# Changing a nanobody at its interface with alpha-ribazole phosphatase

Our target is a bacterial alpha-ribazole phosphatase.

Target sequence: MARTLLLVRHACAAGDRRGRFVGRTDLPLSPEGLEQTHKLVPLIRALDPEVCYCSPLARARQTADILLRHLPLPVHIDDDLREIDFGQWECKTFEEVAVEDARAVEQWANFDHRFAFPGGESLGGFLARVRRIAKRLSDDPTSTVLVVTHGGMIRTMICHFLALRPRQYVLFDVAHAACAVIDLFDGRGVLKGLNLVSAEDR

Starting nanobody, numbered sequentially like the target: QVQLVESGGGLVQAGGSLRLSCVVSGSGIRVIQTGWYRQAPGKQRELVAAITSRGRIDYVDSVKGRFTISKDNAKKTVYLQMNSLKPEDTADYFCNLVYSYGGIQEVWGQGTQVTVSS

A model of the two together, with the target as the first chain:
């Protein structure tokens, strides 16, 4: 049974301008993202994961490949680890979407489970797959599980394991190429660290 | 507070041996990894050897077959046995600990100098 989850947000993606929604849009890592990931390697090696679960998106796979190049362990590609599918909001800024539909932005910000991104997924559907992957991670027979995924997924998983309401995802600032650590106890979690990087980079 | 005390450094001729020791003080911690790093003048600090709580051991390629990391849990001590020493092994050697106490933490020793003469 898993006792520790290592939640890594992929490093910075190519062409990702800050403030735009990037969900299913399949961007690779930027040169800066590659460098960020290399700097995280010593911490991940020290934490000694036994298995990796990884989002199928290119930026997550590239992050995992770098982290595990010299740490061979099983890798499971899991579709439930994808970022939120923002649908028609993909590649738009928050400001652009807010002008177009302020009510939709409010529903999203409050994590209204009935809200669905036009052409994308509903928040209720997203929460359901978060619960599915959280269960698979908790049921893994190894003690330390590495998860390489996205900001929205990590914020919501933290809420899930800490028994917080999903809308409280806004409380957690999840940085690129950084690690959150959750110790699991009877299906509940204790957050042991957020945005951890190698000590030399602090 | 957790503290690391290194010992065993010194001057040795090429081909010789040294054994470094690192004593870990502190209670109520969960050790995650203990390791040895080194830093030569003008160079960046590099990993030499590390051992995790599950027993996975890493060595930098340049020391494989010559250096051995081990631990004695009863003495809370981590050792680095350095055989077949070369002048390029000359450096300050630092003990490093990654541990859990409240959160994930890292601490370094003060270092011990190893000098290998030709």
């Amino acid at each position: 049974m898993a006792r520790t989850l290592l939640l890594v947000r992929h490093a910075c993606a190519a062409g990702d301008r800050r403030g735009r929604f990037v969900g299913r849009t399949d961007l690779p890592l930027s040169p800066e993202g590659l460098e960020q990931t290399h700097k995280l390697v010593p911490l991940i090696r020290a934490l000694d994961p036994e298995v990796c679960y990884c989002s199928p998106l290119a930026r997550a796979r590239q992050t995992a490949d770098i982290l595990l190049r010299h740490l061979p362990l099983p890798v499971h590609i899991d579709d439930d680890l994808r970022e939120i599918d923002f649908g028609q909001w993909e590649c738009k800024t928050f400001e652009e979407v807010a002008v177009e539909d302020a009510r939709a932005v409010e529903q999203w910000a409050n994590f209204d489970h009935r809200f669905a991104f036009p052409g994308g997924e509903s928040l209720g559907g997203f929460l359901a797959r978060v619960r599915r992957i959280a269960k698979r991670l908790s049921d893994d027979p190894t003690s330390t599980v590495l998860v390489v995924t996205h900001g929205g997924m990590i914020r919501t998983m933290i809420c899930h394991f800490l028994a917080l309401r999903p809308r409280q995802y806004v409380l957690f600032d999840v940085a690129h190429a950084a690690c959150a650590v959750i110790d699991l106890f009877d299906g509940r979690g204790v957050l042991k660290g957020l945005n951890l990087v190698s000590a030399e980079d602090r | 507070q957790v503290q690391l005390v290194e010992s065993g450094g010194g001057l040795v001729q090429a081909g010789g041996s040294l054994r470094l020791s690192c004593v870990v003080s502190g209670s109520g911690i969960r050790v995650i990894q203990t390791g040895w790093y080194r830093q030569a003048p003008g160079k960046q600090r590099e990993l030499v050897a590390a051992i995790t709580s599950r027993g996975r051991i890493d060595y930098v390629d340049s020391v494989k077959g010559r250096f051995t990391i081990s631990k004695d849990n009863a003495k809370k001590t981590v050792y680095l046995q350095m055989n077949s020493l070369k002048p390029e092994d000359t450096a300050d050697y630092f003990c490093n600990l990654v541990y859990s106490y409240g959160g994930i933490q890292e601490v370094w020793g003060q270092g011990t100098q190893v000098t290998v003469s030709s």

All structures and binding effects here are computed, and only experiments could confirm them.

## I32->A

We begin in the binder's CDR1 with I32->A, which is predicted to stabilize the complex. Isoleucine rests against L47 on a target helix, while alanine only grazes A46 and L47. Meanwhile, binder V98 in CDR3 gains contact with target A46. Perhaps removing the branched side chain lets the neighboring loop settle against the helix. This design becomes the running best.

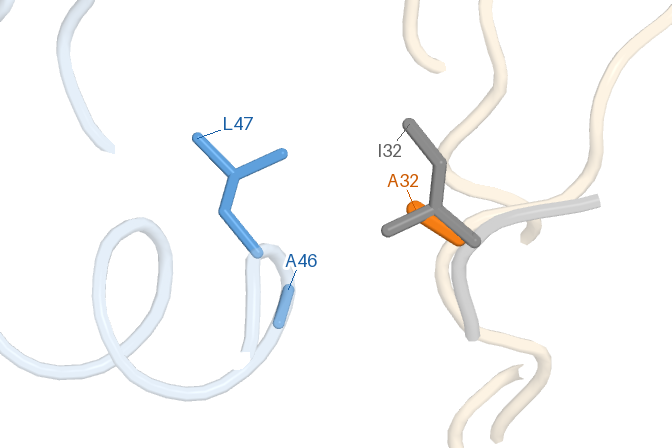
I32->A beside target A46 and L47, with the old side chain in gray, the new one in orange and target residues in blue. Throughout, dashed lines are the polar contacts of just the one model drawn; the text follows the consensus of the predictions, so the two can differ.

## R56->I + V98->I + E106->Q

With R56->I + V98->I + E106->Q, the nanobody is predicted to bind much more weakly. In the running best, CDR2's R56 forms a salt bridge with target D48 and a hydrogen bond to the backbone of target R45. In CDR3, V98 meets target A46 and E106 meets target A199. The variant cannot be placed reliably. Isoleucine cannot reproduce arginine's polar bonds, a plausible cost, but we cannot separate the changes.

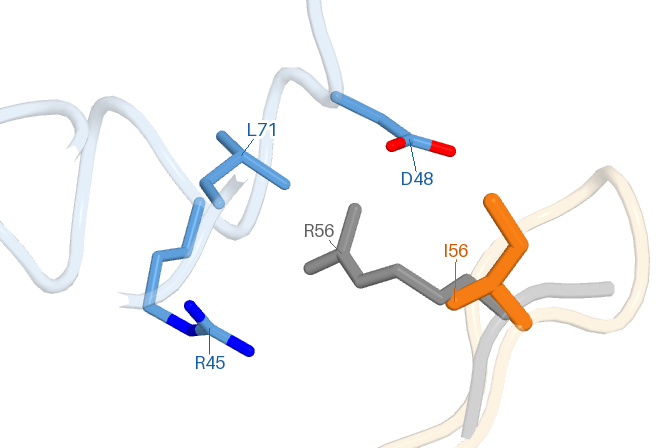
R56->I near target R45, D48 and L71, with the variant overlaid on the earlier pose.

## A32->M + D58->S + E106->I

The combination A32->M + D58->S + E106->I is predicted to destabilize the complex greatly. Methionine reaches target L47, and isoleucine keeps the contact with target A199. In CDR2, however, serine gives up aspartate's salt bridge to target R45, and binder R56 loses its hydrogen bond to that residue's backbone. These polar losses may outweigh the nonpolar contact gained.

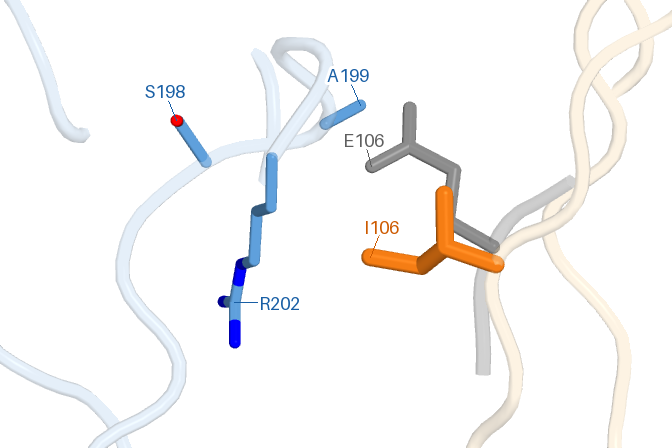
E106->I with target S198, A199 and R202.

## S100->E

Next comes S100->E in CDR3, and predicted binding is far weaker. The serine lightly brushes target K192, so we might expect an acid to pair with that lysine. Instead, glutamate lies near target D183, another negative charge, and binder I104 loses contact with target V181. Repulsion probably disturbs this part of the loop.

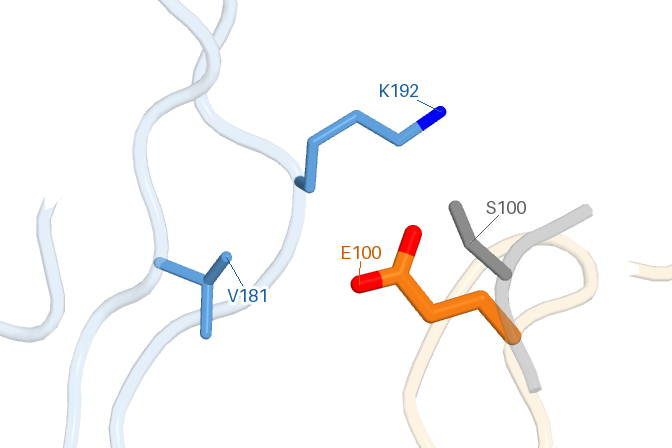
S100->E with target V181 and K192.

## D58->S

On its own, D58->S is predicted to destabilize the complex severely. The salt bridge to target R45 disappears, and the nanobody adopts a different pose, with serine just skimming target P72. We can infer that, in this background, the charge pair helps hold the binder's orientation.

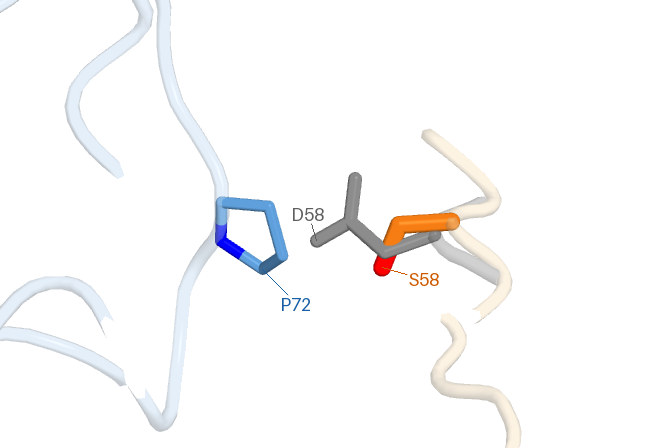
D58->S near target P72, with the old binder overlaid on the new pose.

## Q33->G + D58->S + E106->Q

The design carrying Q33->G + D58->S + E106->Q is predicted to bind more tightly. Glycine gives up most of CDR1 residue Q33's contact with target A46. S58 now hydrogen-bonds to target R45, and Q106 to the backbone of target L43. The binder's framework also joins in, with Y37 against target P42 and Q44 against target H38, although binder R30 loses its salt bridge to target D183.

Notice that D58->S, so costly alone, is tolerated in this company. Removing the side chain at 33 may let the helix approach differently, though no change is isolated here. All three go into the running best.

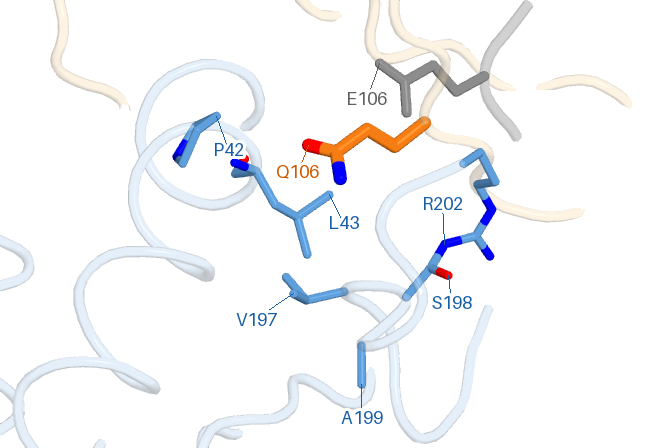
E106->Q among target P42, L43, V197, S198, A199 and R202.

## G102->R + G103->P

Within CDR3, G102->R + G103->P is predicted to weaken binding sharply. The backbone of G102 hydrogen-bonds to K192 on a target strand, and G103 lies at the edge of that lysine. Neither replacement keeps a lasting target contact, and binder Q106 loses its bond to target L43. Glycine permits backbone shapes that other residues, especially proline, resist, so the loop may be forced out of position.

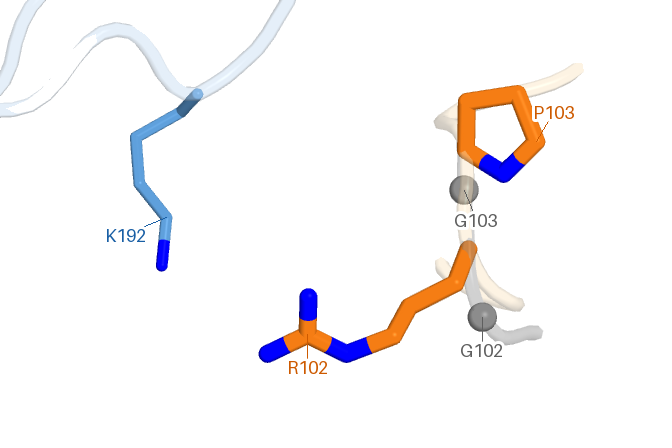
G102->R + G103->P near target K192, with the old binder overlaid on the new pose.

## A32->Y + S100->W

Now take A32->Y + S100->W, a pair predicted to stabilize the complex. Tyrosine lies against target L47, which alanine scarcely reached. Tryptophan rests on target K192, where serine had no persistent contact. Aromatic rings suit both leucine and the hydrocarbon stem of lysine, so added nonpolar contact is a reasonable explanation, though either change could dominate.

There are trade-offs: binder G102 loses its hydrogen bond to target K192, and binder R30 comes near that lysine's like charge. Binder Q106 exchanges its bond to target L43 for contact with target A199. We carry both changes forward in the running best.

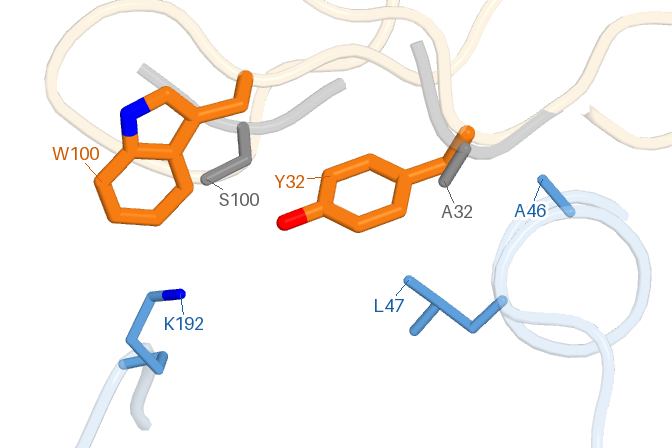
A32->Y + S100->W with target A46, L47 and K192.

## A50->M + S58->D + V98->P

A much less stable complex is predicted for A50->M + S58->D + V98->P. Beforehand, CDR2's A50 sits just within reach of target R45, S58 hydrogen-bonds to that arginine, and V98 nestles against target L43 and A46. Afterward, no dependable pose emerges. Methionine might crowd the helix, or proline might distort the base of CDR3. We learn little about the restored aspartate itself.

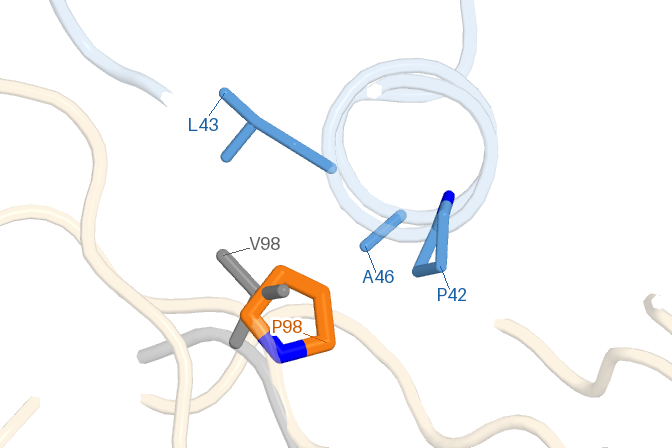
V98->P near target P42, L43 and A46, with the variant overlaid on the earlier pose.

## G33->S

G33->S adds only a small side chain, and the design is predicted to bind far more weakly. Serine makes fuller contact with target A46 than glycine does. Yet binder S58 loses its hydrogen bond to target R45, V98 leaves target L43, and W108 leaves target P42. It seems that even serine acts as a wedge in this arrangement, loosening contacts along the helix.

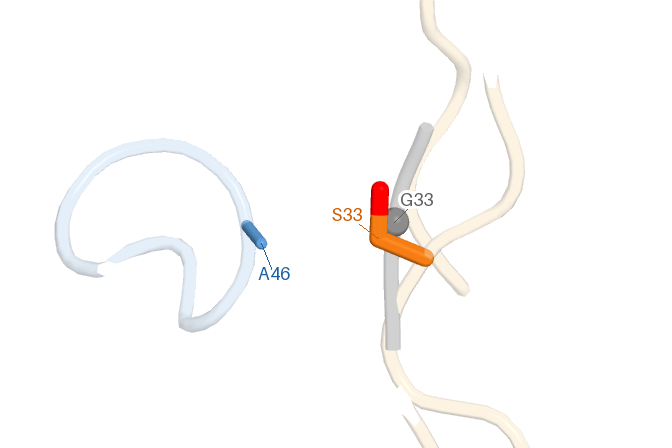
G33->S beside target A46.

## I104->G + Q106->F

For I104->G + Q106->F, we get a large predicted loss of stability. In the running best, I104 covers target V181 and L196, while Q106 lies along target S198 and A199 and hydrogen-bonds to the backbone of target V197. The variant's placement is uncertain. Glycine removes a hydrophobic anchor and phenylalanine removes the hydrogen-bonding amide, so either could undermine CDR3's hold.

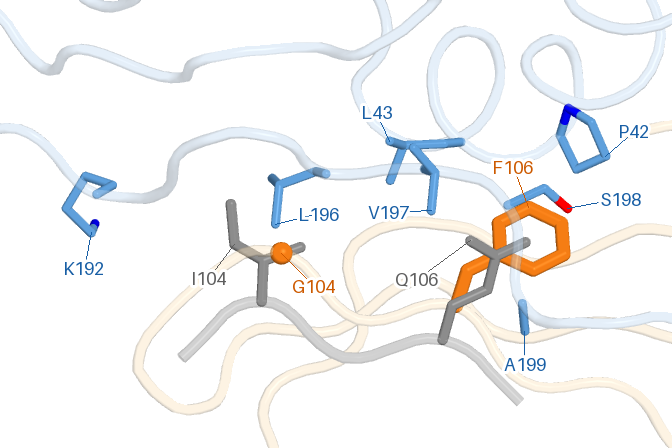
I104->G + Q106->F near target P42, L43, K192 and L196 through A199, with the variant overlaid on the earlier pose.

## N96->K

At the base of CDR3, N96->K is predicted to destabilize the complex substantially. Lysine makes more contact with target P42 than asparagine does, and binder Q106 gains contact with target L43. These contacts do not explain the result. One possibility is that a charged group is poorly accommodated beside this nonpolar stretch of helix.

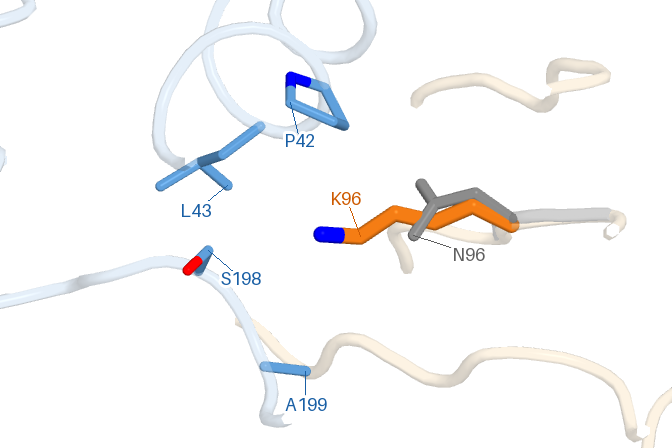
N96->K with target P42, L43, S198 and A199.

## R56->Y + V98->A

With R56->Y + V98->A, the nanobody is predicted to bind considerably more weakly. R56 had been forming a salt bridge with target D48 and a hydrogen bond to the backbone of target P49, while V98 met target L43 and A46. We have no trustworthy arrangement for the variant. Tyrosine lacks the positive charge and alanine offers less nonpolar surface, so both may contribute.

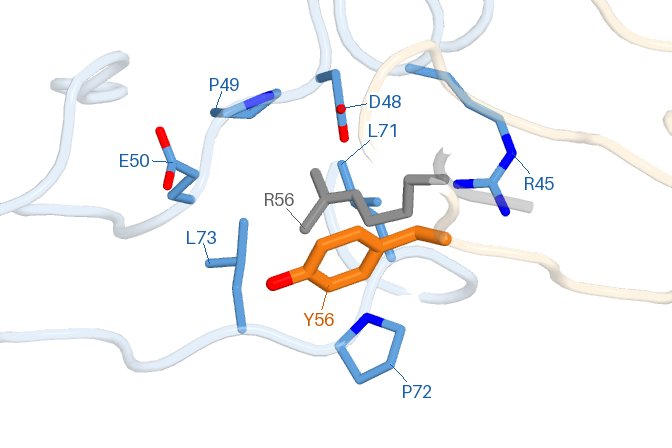
R56->Y among target R45, D48, P49, E50, L71, P72 and L73.

## Y32->V + R56->Y

Y32->V + R56->Y is predicted to destabilize the complex heavily. It replaces both the ring against target L47 and the arginine paired with target D48, and the binder's position again becomes unclear. Every design that replaces R56 fares badly, which suggests that the charge matters, although each also contains other changes.

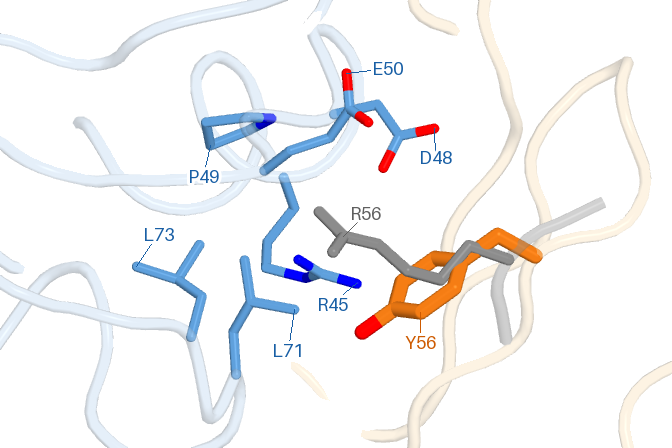
R56->Y near target R45, D48, P49, E50, L71 and L73, with the variant overlaid on the earlier pose.

## G33->L

Much weaker binding is predicted for G33->L. Glycine makes only glancing contact with target A46, and with leucine there is no convincing pose. Taken with the serine result, this suggests that the running best leaves almost no room here, even though the starting arrangement accommodated glutamine.

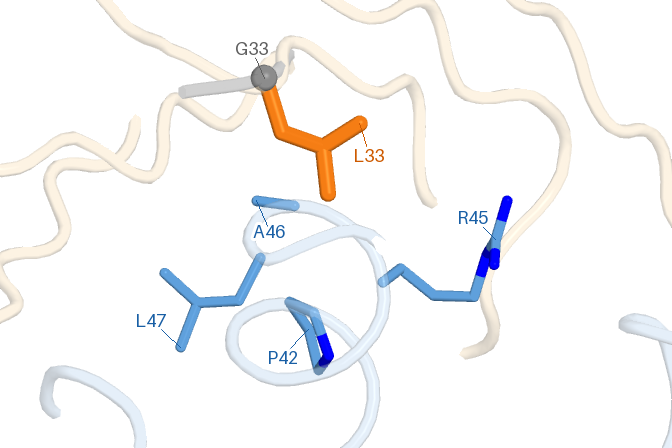
G33->L near target P42, R45, A46 and L47, with the variant overlaid on the earlier pose.

## What this target wants from a binder

The overall best is the design produced by A32->Y + S100->W. Relative to the start, it carries I32->Y + Q33->G + D58->S + S100->W + E106->Q. It is predicted to bind far more tightly, with a confidently modelled interface.

Final sequence: QVQLVESGGGLVQAGGSLRLSCVVSGSGIRVYGTGWYRQAPGKQRELVAAITSRGRISYVDSVKGRFTISKDNAKKTVYLQMNSLKPEDTADYFCNLVYWYGGIQQVWGQGTQVTVSS

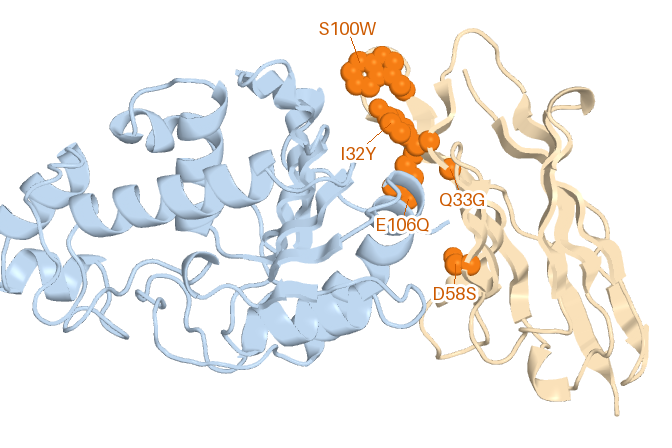
The whole final complex, with the target in pale blue, the binder in pale orange and side chains that differ from the start as orange spheres.

Along the target helix, the predictions favor a close, largely nonpolar fit: binder Y32 against target L47, V98 against L43 and A46, and framework Y37 and W108 against P42. Glycine at binder position 33 appears to leave the necessary space. Binder S58 hydrogen-bonds to target R45, but serine there is favored only alongside other changes.

At the target's acidic loop, the predictions favor positive charge and hydrogen bonding. Binder R54 pairs with target D48 and E50, while R56 and T52 also engage D48.

Toward the target's C-terminus, the favored CDR3 places aromatic W100 on K192, hydrophobic I104 on V181 and L196, and the amide of Q106 at the backbone of V197. It retains glycines at 102 and 103.

In this binder, the predictions argue against added bulk at 33, lysine at 96 and an acid at 100. Less directly, they discourage giving up R56, I104 or the CDR3 glycines. Throughout, a new contact has to be weighed against what the rest of the interface loses.